# Mutating a minibinder against a cold shock domain-containing protein

The target is a cold shock domain-containing protein from Pedobacter endophyticus.

Target sequence: MIRKQHYENYLEPGAFMAFYAKQMRLGKIKMVDTSKGIGFIEDENEQDIAFCLENTNDSLYAGDKVAFEIVLGEHGLMATNIKQI

Starting binder: PVELSPISQNEIRVLKKMKASVNLSEEDEKKAEELIDAFAAMHLVGQKEAKEKGYETYEEAEEKDPKGFKKIAKIIVRFLYQILQIIAIAMQ

The predicted pose of the binder on its target:
């Protein structure tokens, strides 16, 4: 039986991407551009992750601390399921 | 000499397969190769540090002492994101 903690990284490329995307992540809103409908989260590793405003239910402001996930979106990796914490 | 753990070796193998599965420009191909090499090199740094601290692998060490490996882990994860982003954009 494959142990979840260690063996998920041995899977096919598609399974690796799915595992990578499952992780609940923490960050803070870096910027929001309402005219373009996009924003960026700075994650715990100082990496900027894009998100679309249409996929959010709440108003988000620079500096807000959030939990989120990464998905494969239309323009590459995108933040989704953004929740203020 | 210190060798990559089985987990790190498999991650690198999977990343190379993912890169090969998409059509990349010559520039993006070179960038992804450089990033995968940097990812592997930083895993070796982590593995050497883990062995010095009495762990068998970087992955064990990072799990048991996340604060002591935080700098190394951050660099590795940033390289991983950049590699996956190049591949993800090319998949669209």
């Amino acid at each position: 039986m494959i142990r979840k903690q260690h063996y998920e990284n041995y899977l096919e490329p598609g399974a690796f991407m799915a595992f990578y995307a499952k992780q609940m992540r923490l960050g803070k809103i870096k910027m929001v551009d309402t005219s373009k409908g996009i924003g960026f989260i700075e994650d715990e590793n100082e990496q900027d992750i894009a998100f679309c405003l249409e996929n959010t239910n709440d108003s988000l402001y620079a500096g807000d601390k959030v939990a989120f996930e990464i998905v494969l979106g239309e323009h590459g990796l995108m933040a989704t399921n953004i929740k203020q914490i | 000499p210190v060798e990559l753990s089985p987990i790190s070796q498999n991650e690198i193998r999977v990343l190379k397969k993912m890169k090969a599965s998409v059509n990349l420009s010559e520039e993006d191909e070179k960038k992804a190769e450089e990033l995968i090499d940097a990812f592997a090199a930083m895993h070796l740094v982590g593995q050497k540090e883990a062995k010095e601290k009495g762990y068998e692998t970087y992955e064990e060490a990072e799990e048991k002492d996340p604060k002591g490996f935080k700098k190394i882990a951050k660099i590795i994860v940033r390289f991983l994101y950049q590699i996956l982003q190049i591949i993800a954009i090319a998949m669209q």

Nothing here is measured in a lab: both the structures and the effect of each change are computed predictions.

## Variant 1

Making V14->L and Y81->I in the starting binder is predicted to destabilize the complex severely. Originally, V14 in the binder's first helix rests on target P13 and F16, while Y81 in its fourth helix lies against target Q47, I49 and L77. The variant has no reliable placement, so its contacts are unknown. Isoleucine may be too short to replace the ring, though the leucine could also be responsible.

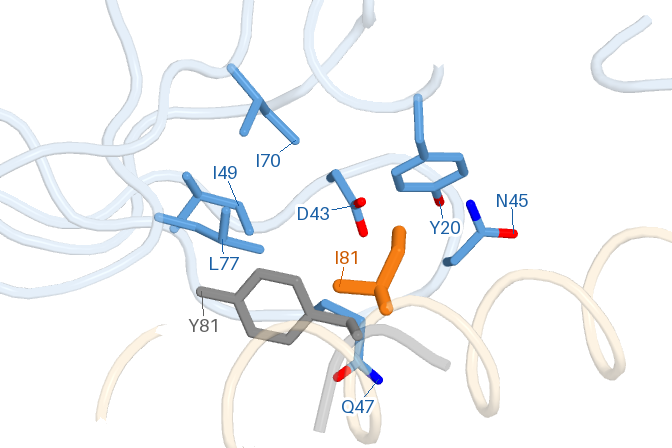
Y81->I near target Q47, I49 and L77, with the old side chain gray, the new one orange and target residues blue. Only one of the repeated predictions is pictured each time, with dashes for its possible hydrogen bonds; the text follows the consensus of the predictions, so the two can differ.

## Variant 2

N10->Q with Q85->M is also expected to be strongly destabilizing. Binder N10 only grazes target L11, but Q85, in helix 4, packs against target L77 and hydrogen bonds to its backbone. Methionine cannot donate that bond. This is a plausible cause, although the variant's position on the target is too uncertain to check.

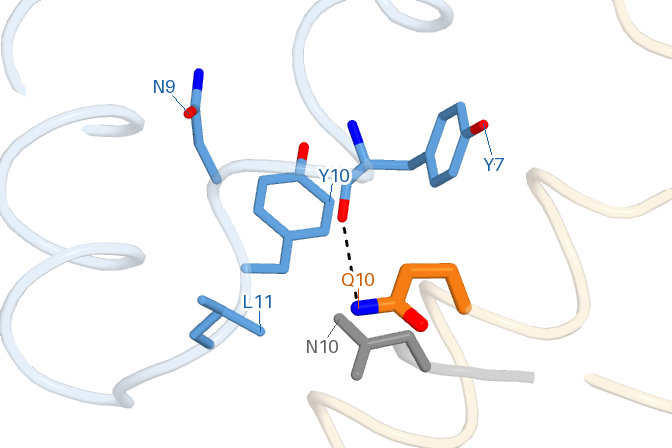
N10->Q beside target Y7, N9, Y10 and L11.

## Variant 3

Pairing Y81->I with Q92->N gives a large predicted destabilization. Q92, the binder's last residue, normally leans on target E74, and asparagine has less reach. No trustworthy arrangement emerges here either. Since this variant and the first share isoleucine at binder position 81, suspicion grows that the ring matters there.

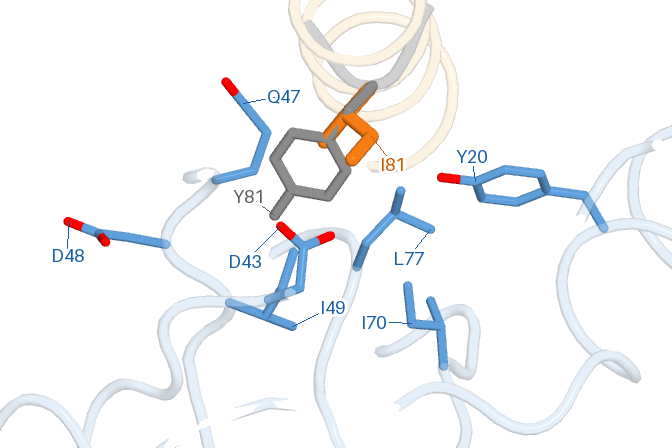
Y81->I with target Y20, Q47, I49, I70 and L77.

## Variant 4

Y81->F and Q82->R together are predicted to stabilize the complex, and both are carried forward. Binder F81 keeps the tyrosine's contacts with target Q47, I49 and L77 and adds target Y20. R82 has no lasting partner, where the glutamine brushed target Q47, and binder K74 and R78 stop packing against target N45. A nonpolar ring seems well suited to this largely hydrophobic patch, but the gain cannot be assigned to either mutation alone.

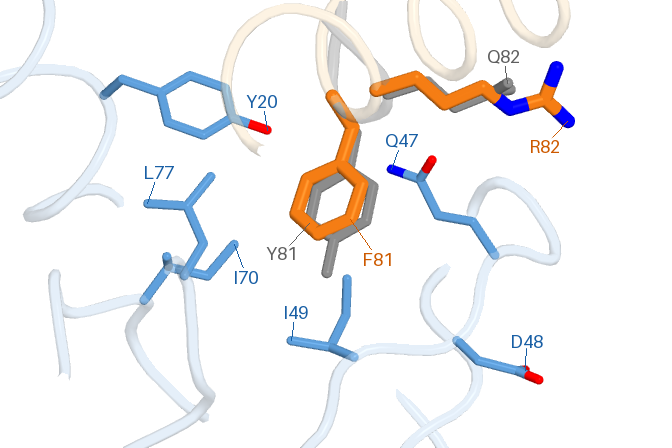
Y81->F and Q82->R with target Y20, Q47, I49 and L77.

## Variant 5

Adding E11->A and E62->Q to the best design so far sharply destabilizes the predicted complex and leaves no dependable binding geometry. Binder E11 has no consistent target contact to lose. E62, in helix 3, packs against target R3 and forms a salt bridge with it, which neutral glutamine cannot do. That may matter, as may the overall loss of two negative charges.

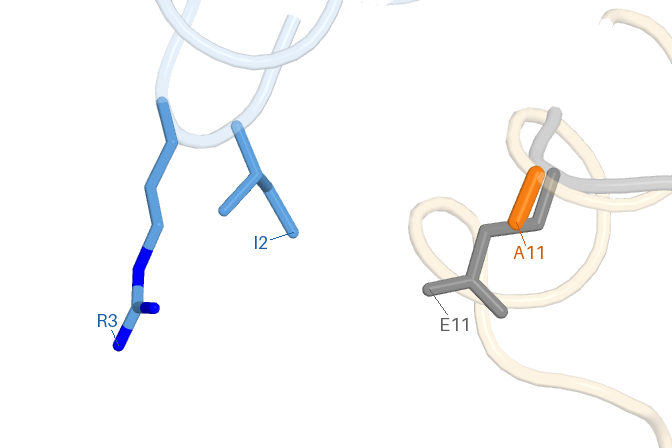
E11->A with target I2 and R3.

## Variant 6

The combination of E11->R, E59->S, R78->E and I87->S is predicted to be highly destabilizing. Binder E11 and E59 make no regular contact, and I87 just brushes target M17. R78, in helix 4, does much more: it hydrogen bonds to the backbone of target N45, pairs with E46 and packs against Q47. A glutamate there would probably repel target E46, but with four mutations and no credible placement, that remains an inference.

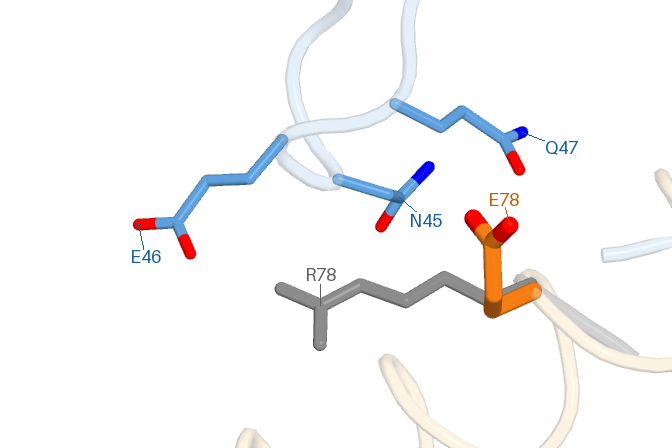
R78->E near target N45, E46 and Q47, with the variant laid onto the earlier design's pose.

## Variant 7

With E11->N and E59->K, the complex is expected to lose a great deal of stability. Binder N11 actually gains packing and a hydrogen bond with target N9, while position 59, in helix 3, stays out of steady contact. The contacts don't explain this result. Both mutations make the binder more positive, which might act at longer range.

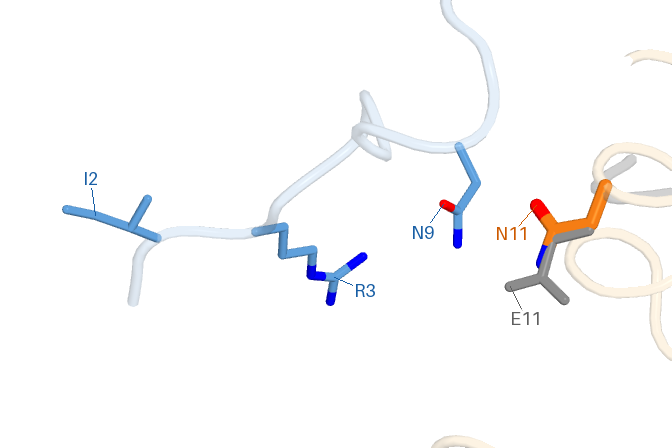
E11->N with target I2, R3 and N9.

## Variant 8

V77->S plus I89->K, both in helix 4, is predicted to stabilize the complex, making this the best design so far. Binder V77 touches target M1 and N45, and the serine keeps only N45. K89 skims target H75 and G76, just as the isoleucine does. Elsewhere, binder K74 regains its packing on target N45, and F81 reaches target I70. A small polar residue beside the target's asparagine may let the helix settle better, though neither mutation is tested alone.

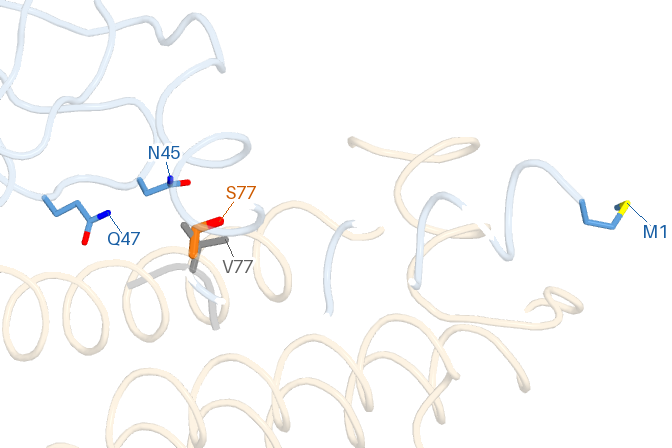
V77->S with target M1, N45 and Q47.

## Variant 9

N10->D and K17->Y, both in helix 1, leave predicted stability about the same and are not kept. Binder position 10 swaps its packing partner from target Y10 to Y7. K17 forms a salt bridge with target E12 and rests on P13, whereas the tyrosine holds on to neither. Unless the two effects cancel, that salt bridge seems dispensable.

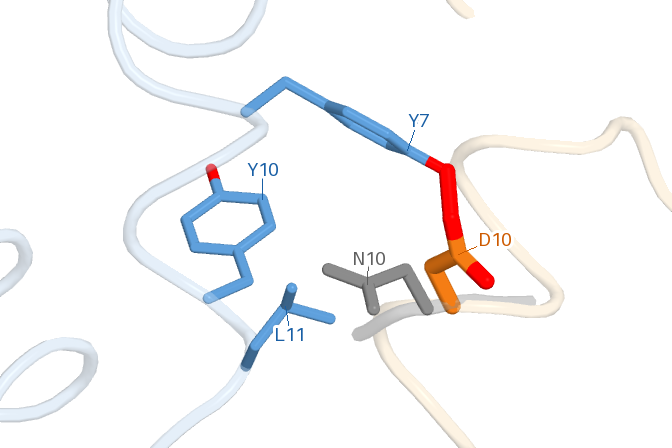
N10->D with target Y7, Y10 and L11.

## Variant 10

Introducing K17->E and F81->Y makes no real difference to the computed stability, so the best design so far stands. Binder E17 puts a negative charge near target E12, with no apparent net penalty. Y81 touches the same target residues as the phenylalanine: Q47, I49, I70 and L77. Either ring seems acceptable, which cautions against attributing the gain in variant 4 simply to removing a hydroxyl.

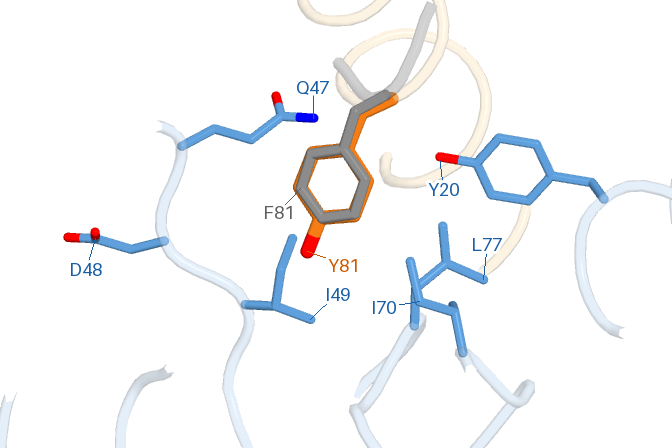
F81->Y among target Q47, I49, I70 and L77.

## Variant 11

E11->P with F81->L is predicted to destabilize the complex greatly. Binder L81 touches target Y20 and Q47 but loses the ring's contacts with I49, I70 and L77, suggesting that hydrophobicity without the ring's size and shape is not enough. The proline loses the glutamate's faint contact with target F16 and could distort helix 1. Binder K17 also comes away from target P13, so either mutation may contribute.

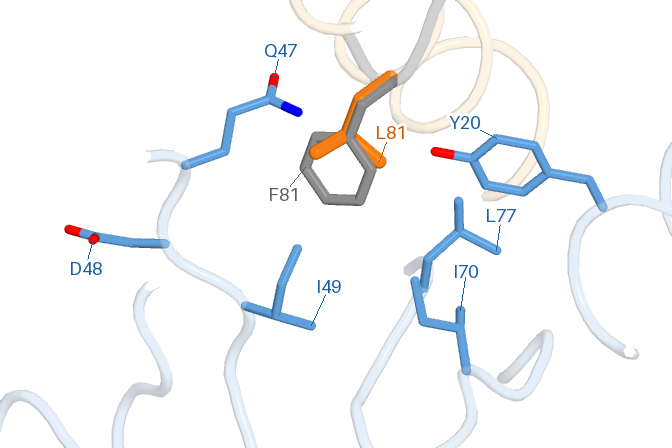
F81->L with target Y20, Q47, I49, I70 and L77.

## Variant 12

For L15->M and R78->Q, the prediction is essentially unchanged stability, and neither is adopted. Binder L15 makes only glancing contact with target F16, which the methionine loses. Q78 gives up the salt bridge to target E46 but preserves the hydrogen bond to the N45 backbone and the packing on Q47. A long hydrogen bond donor may therefore matter more here than a positive charge.

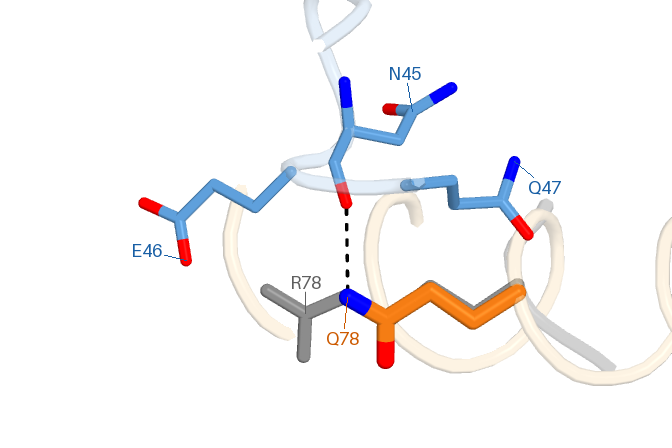
R78->Q beside target N45, E46 and Q47.

## Variant 13

V14->S and R78->V are together predicted to destabilize the complex. Binder S14 still touches target F16 but trades the valine's packing on L11 for a hydrogen bond to that residue's backbone. Binder L15 now packs on target F16 too. V78 retains target Q47 while losing both the N45 hydrogen bond, which glutamine preserves, and the E46 salt bridge. Losing that hydrogen bond, having less hydrophobic bulk at binder position 14, or both could account for the drop.

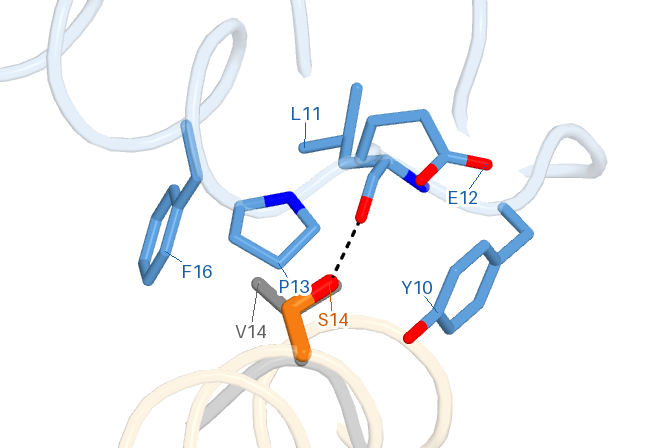
V14->S with target L11, P13 and F16.

## Variant 14

A variant carrying K17->R, R78->D, L84->D and K89->I shows a steep fall in predicted stability, with no convincing placement on the target. Binder L84 normally sits against target F16 and Y20, where burying an aspartate would likely be costly. D78 again brings an acid toward target E46. The other two mutations look milder, since R17 keeps its charge and I89 restores the starting residue.

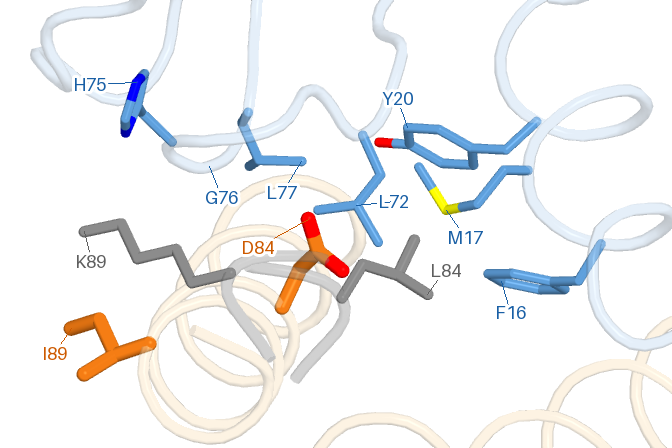
L84->D and K89->I with target F16, Y20, H75 and G76.

## Variant 15

Combining R13->V, K17->M, F81->T and Q92->R is expected to destabilize the complex badly, and the new contacts cannot be established. Beforehand, binder R13 grazes target Y10 and L11, K17 engages target E12 and P13, and Q92 lies on target E74. Threonine is probably too small to span target Q47, I49, I70 and L77 as F81 does. This fits the other nonaromatic replacements at that position, though each comes with additional mutations.

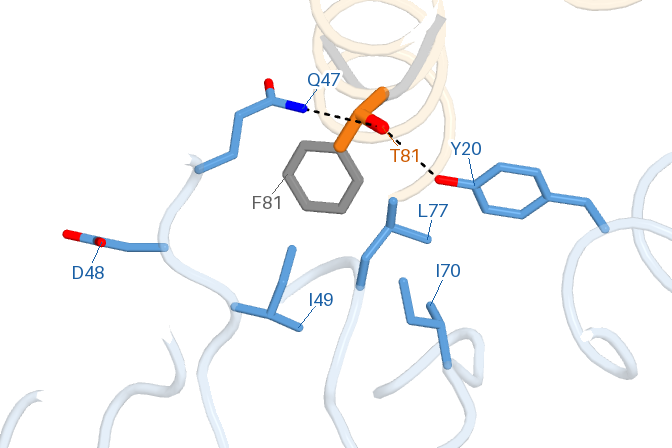
F81->T with target Q47, I49, I70 and L77.

## Variant 16

I7->E, V14->M, K67->E and L80->M are jointly predicted to stabilize the complex, and all four join the best design so far. Binder M14 keeps the valine's contacts with target L11 and F16 and extends to Y10. M80 packs on target F16 and Y20 as the leucine does, and E7 stays against target Y7. Position 67 has no stable contact before or after, and binder K17 loses its salt bridge to target E12. The longer, flexible M14 may fill its hydrophobic site better, but the added negative charge or M80 could also help.

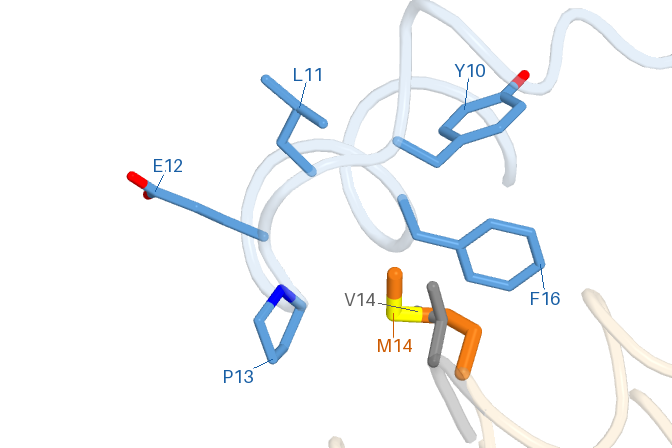
V14->M with target Y10, L11 and F16.

## Variant 17

K74->G with S77->E causes a major loss of predicted stability. Binder K74 packs on target N45 and pairs with E46, while glycine scarcely reaches N45 and may loosen helix 4. E77 keeps the serine's contact with target N45 and adds packing and a hydrogen bond with Y20, plus a salt bridge with R25. However, binder R78 also loses its salt bridge to target E46. The new interactions apparently fail to offset losing both charge pairs, or the glutamate itself fits poorly.

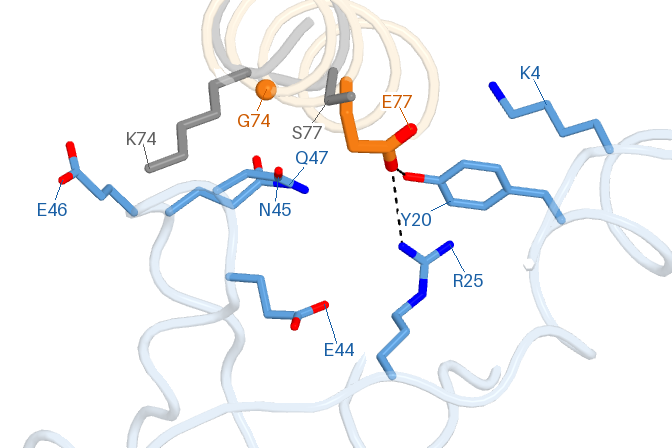
S77->E and K74->G with target Y20, R25, N45 and E46.

## What this target wants from a binder

The best design overall is variant 16, which carries I7->E, V14->M, K67->E, V77->S, L80->M, Y81->F, Q82->R and I89->K. Its modelled interface is confidently placed, and the complex is predicted to be far more stable than the starting one.

Final binder: PVELSPESQNEIRMLKKMKASVNLSEEDEKKAEELIDAFAAMHLVGQKEAKEKGYETYEEAEEKDPEGFKKIAKIISRFMFRILQIIAKAMQ

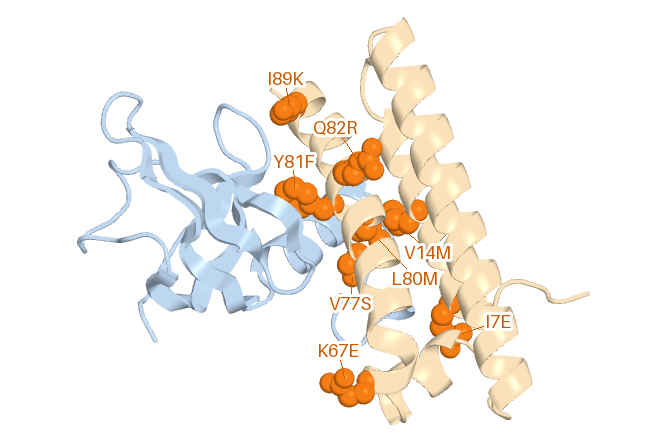
The whole final complex, with the target pale blue, the binder pale orange and side chains that differ from the start as orange spheres.

Binder helices 1 and 4 carry the interface. Because mutations always come in groups, the preferences at individual positions are inferred.

The predictions favor an aromatic ring at binder position 81, against target Y20, Q47, I49, I70 and L77. They also favor hydrophobic side chains around target F16, supplied by binder M14, M18, M80 and L84, with binder A88 and M91 extending the packing to target L77 and M17, respectively.

Along the target's N45 to Q47 stretch, the favored arrangement is lysine at binder position 74, a small serine at 77, and arginine or glutamine at 78 to hydrogen bond with the backbone. Binder Q85 and Q92, which bond to the backbones of target L77 and G73, look worth keeping, while binder position 17 appears tolerant.

The predictions argue against nonaromatic residues at binder position 81, acids at 78 or 84, and glycine at 74. Replacing binder E11 also calls for caution: every variant that does so is predicted to be much less stable, although its own contacts do not show why.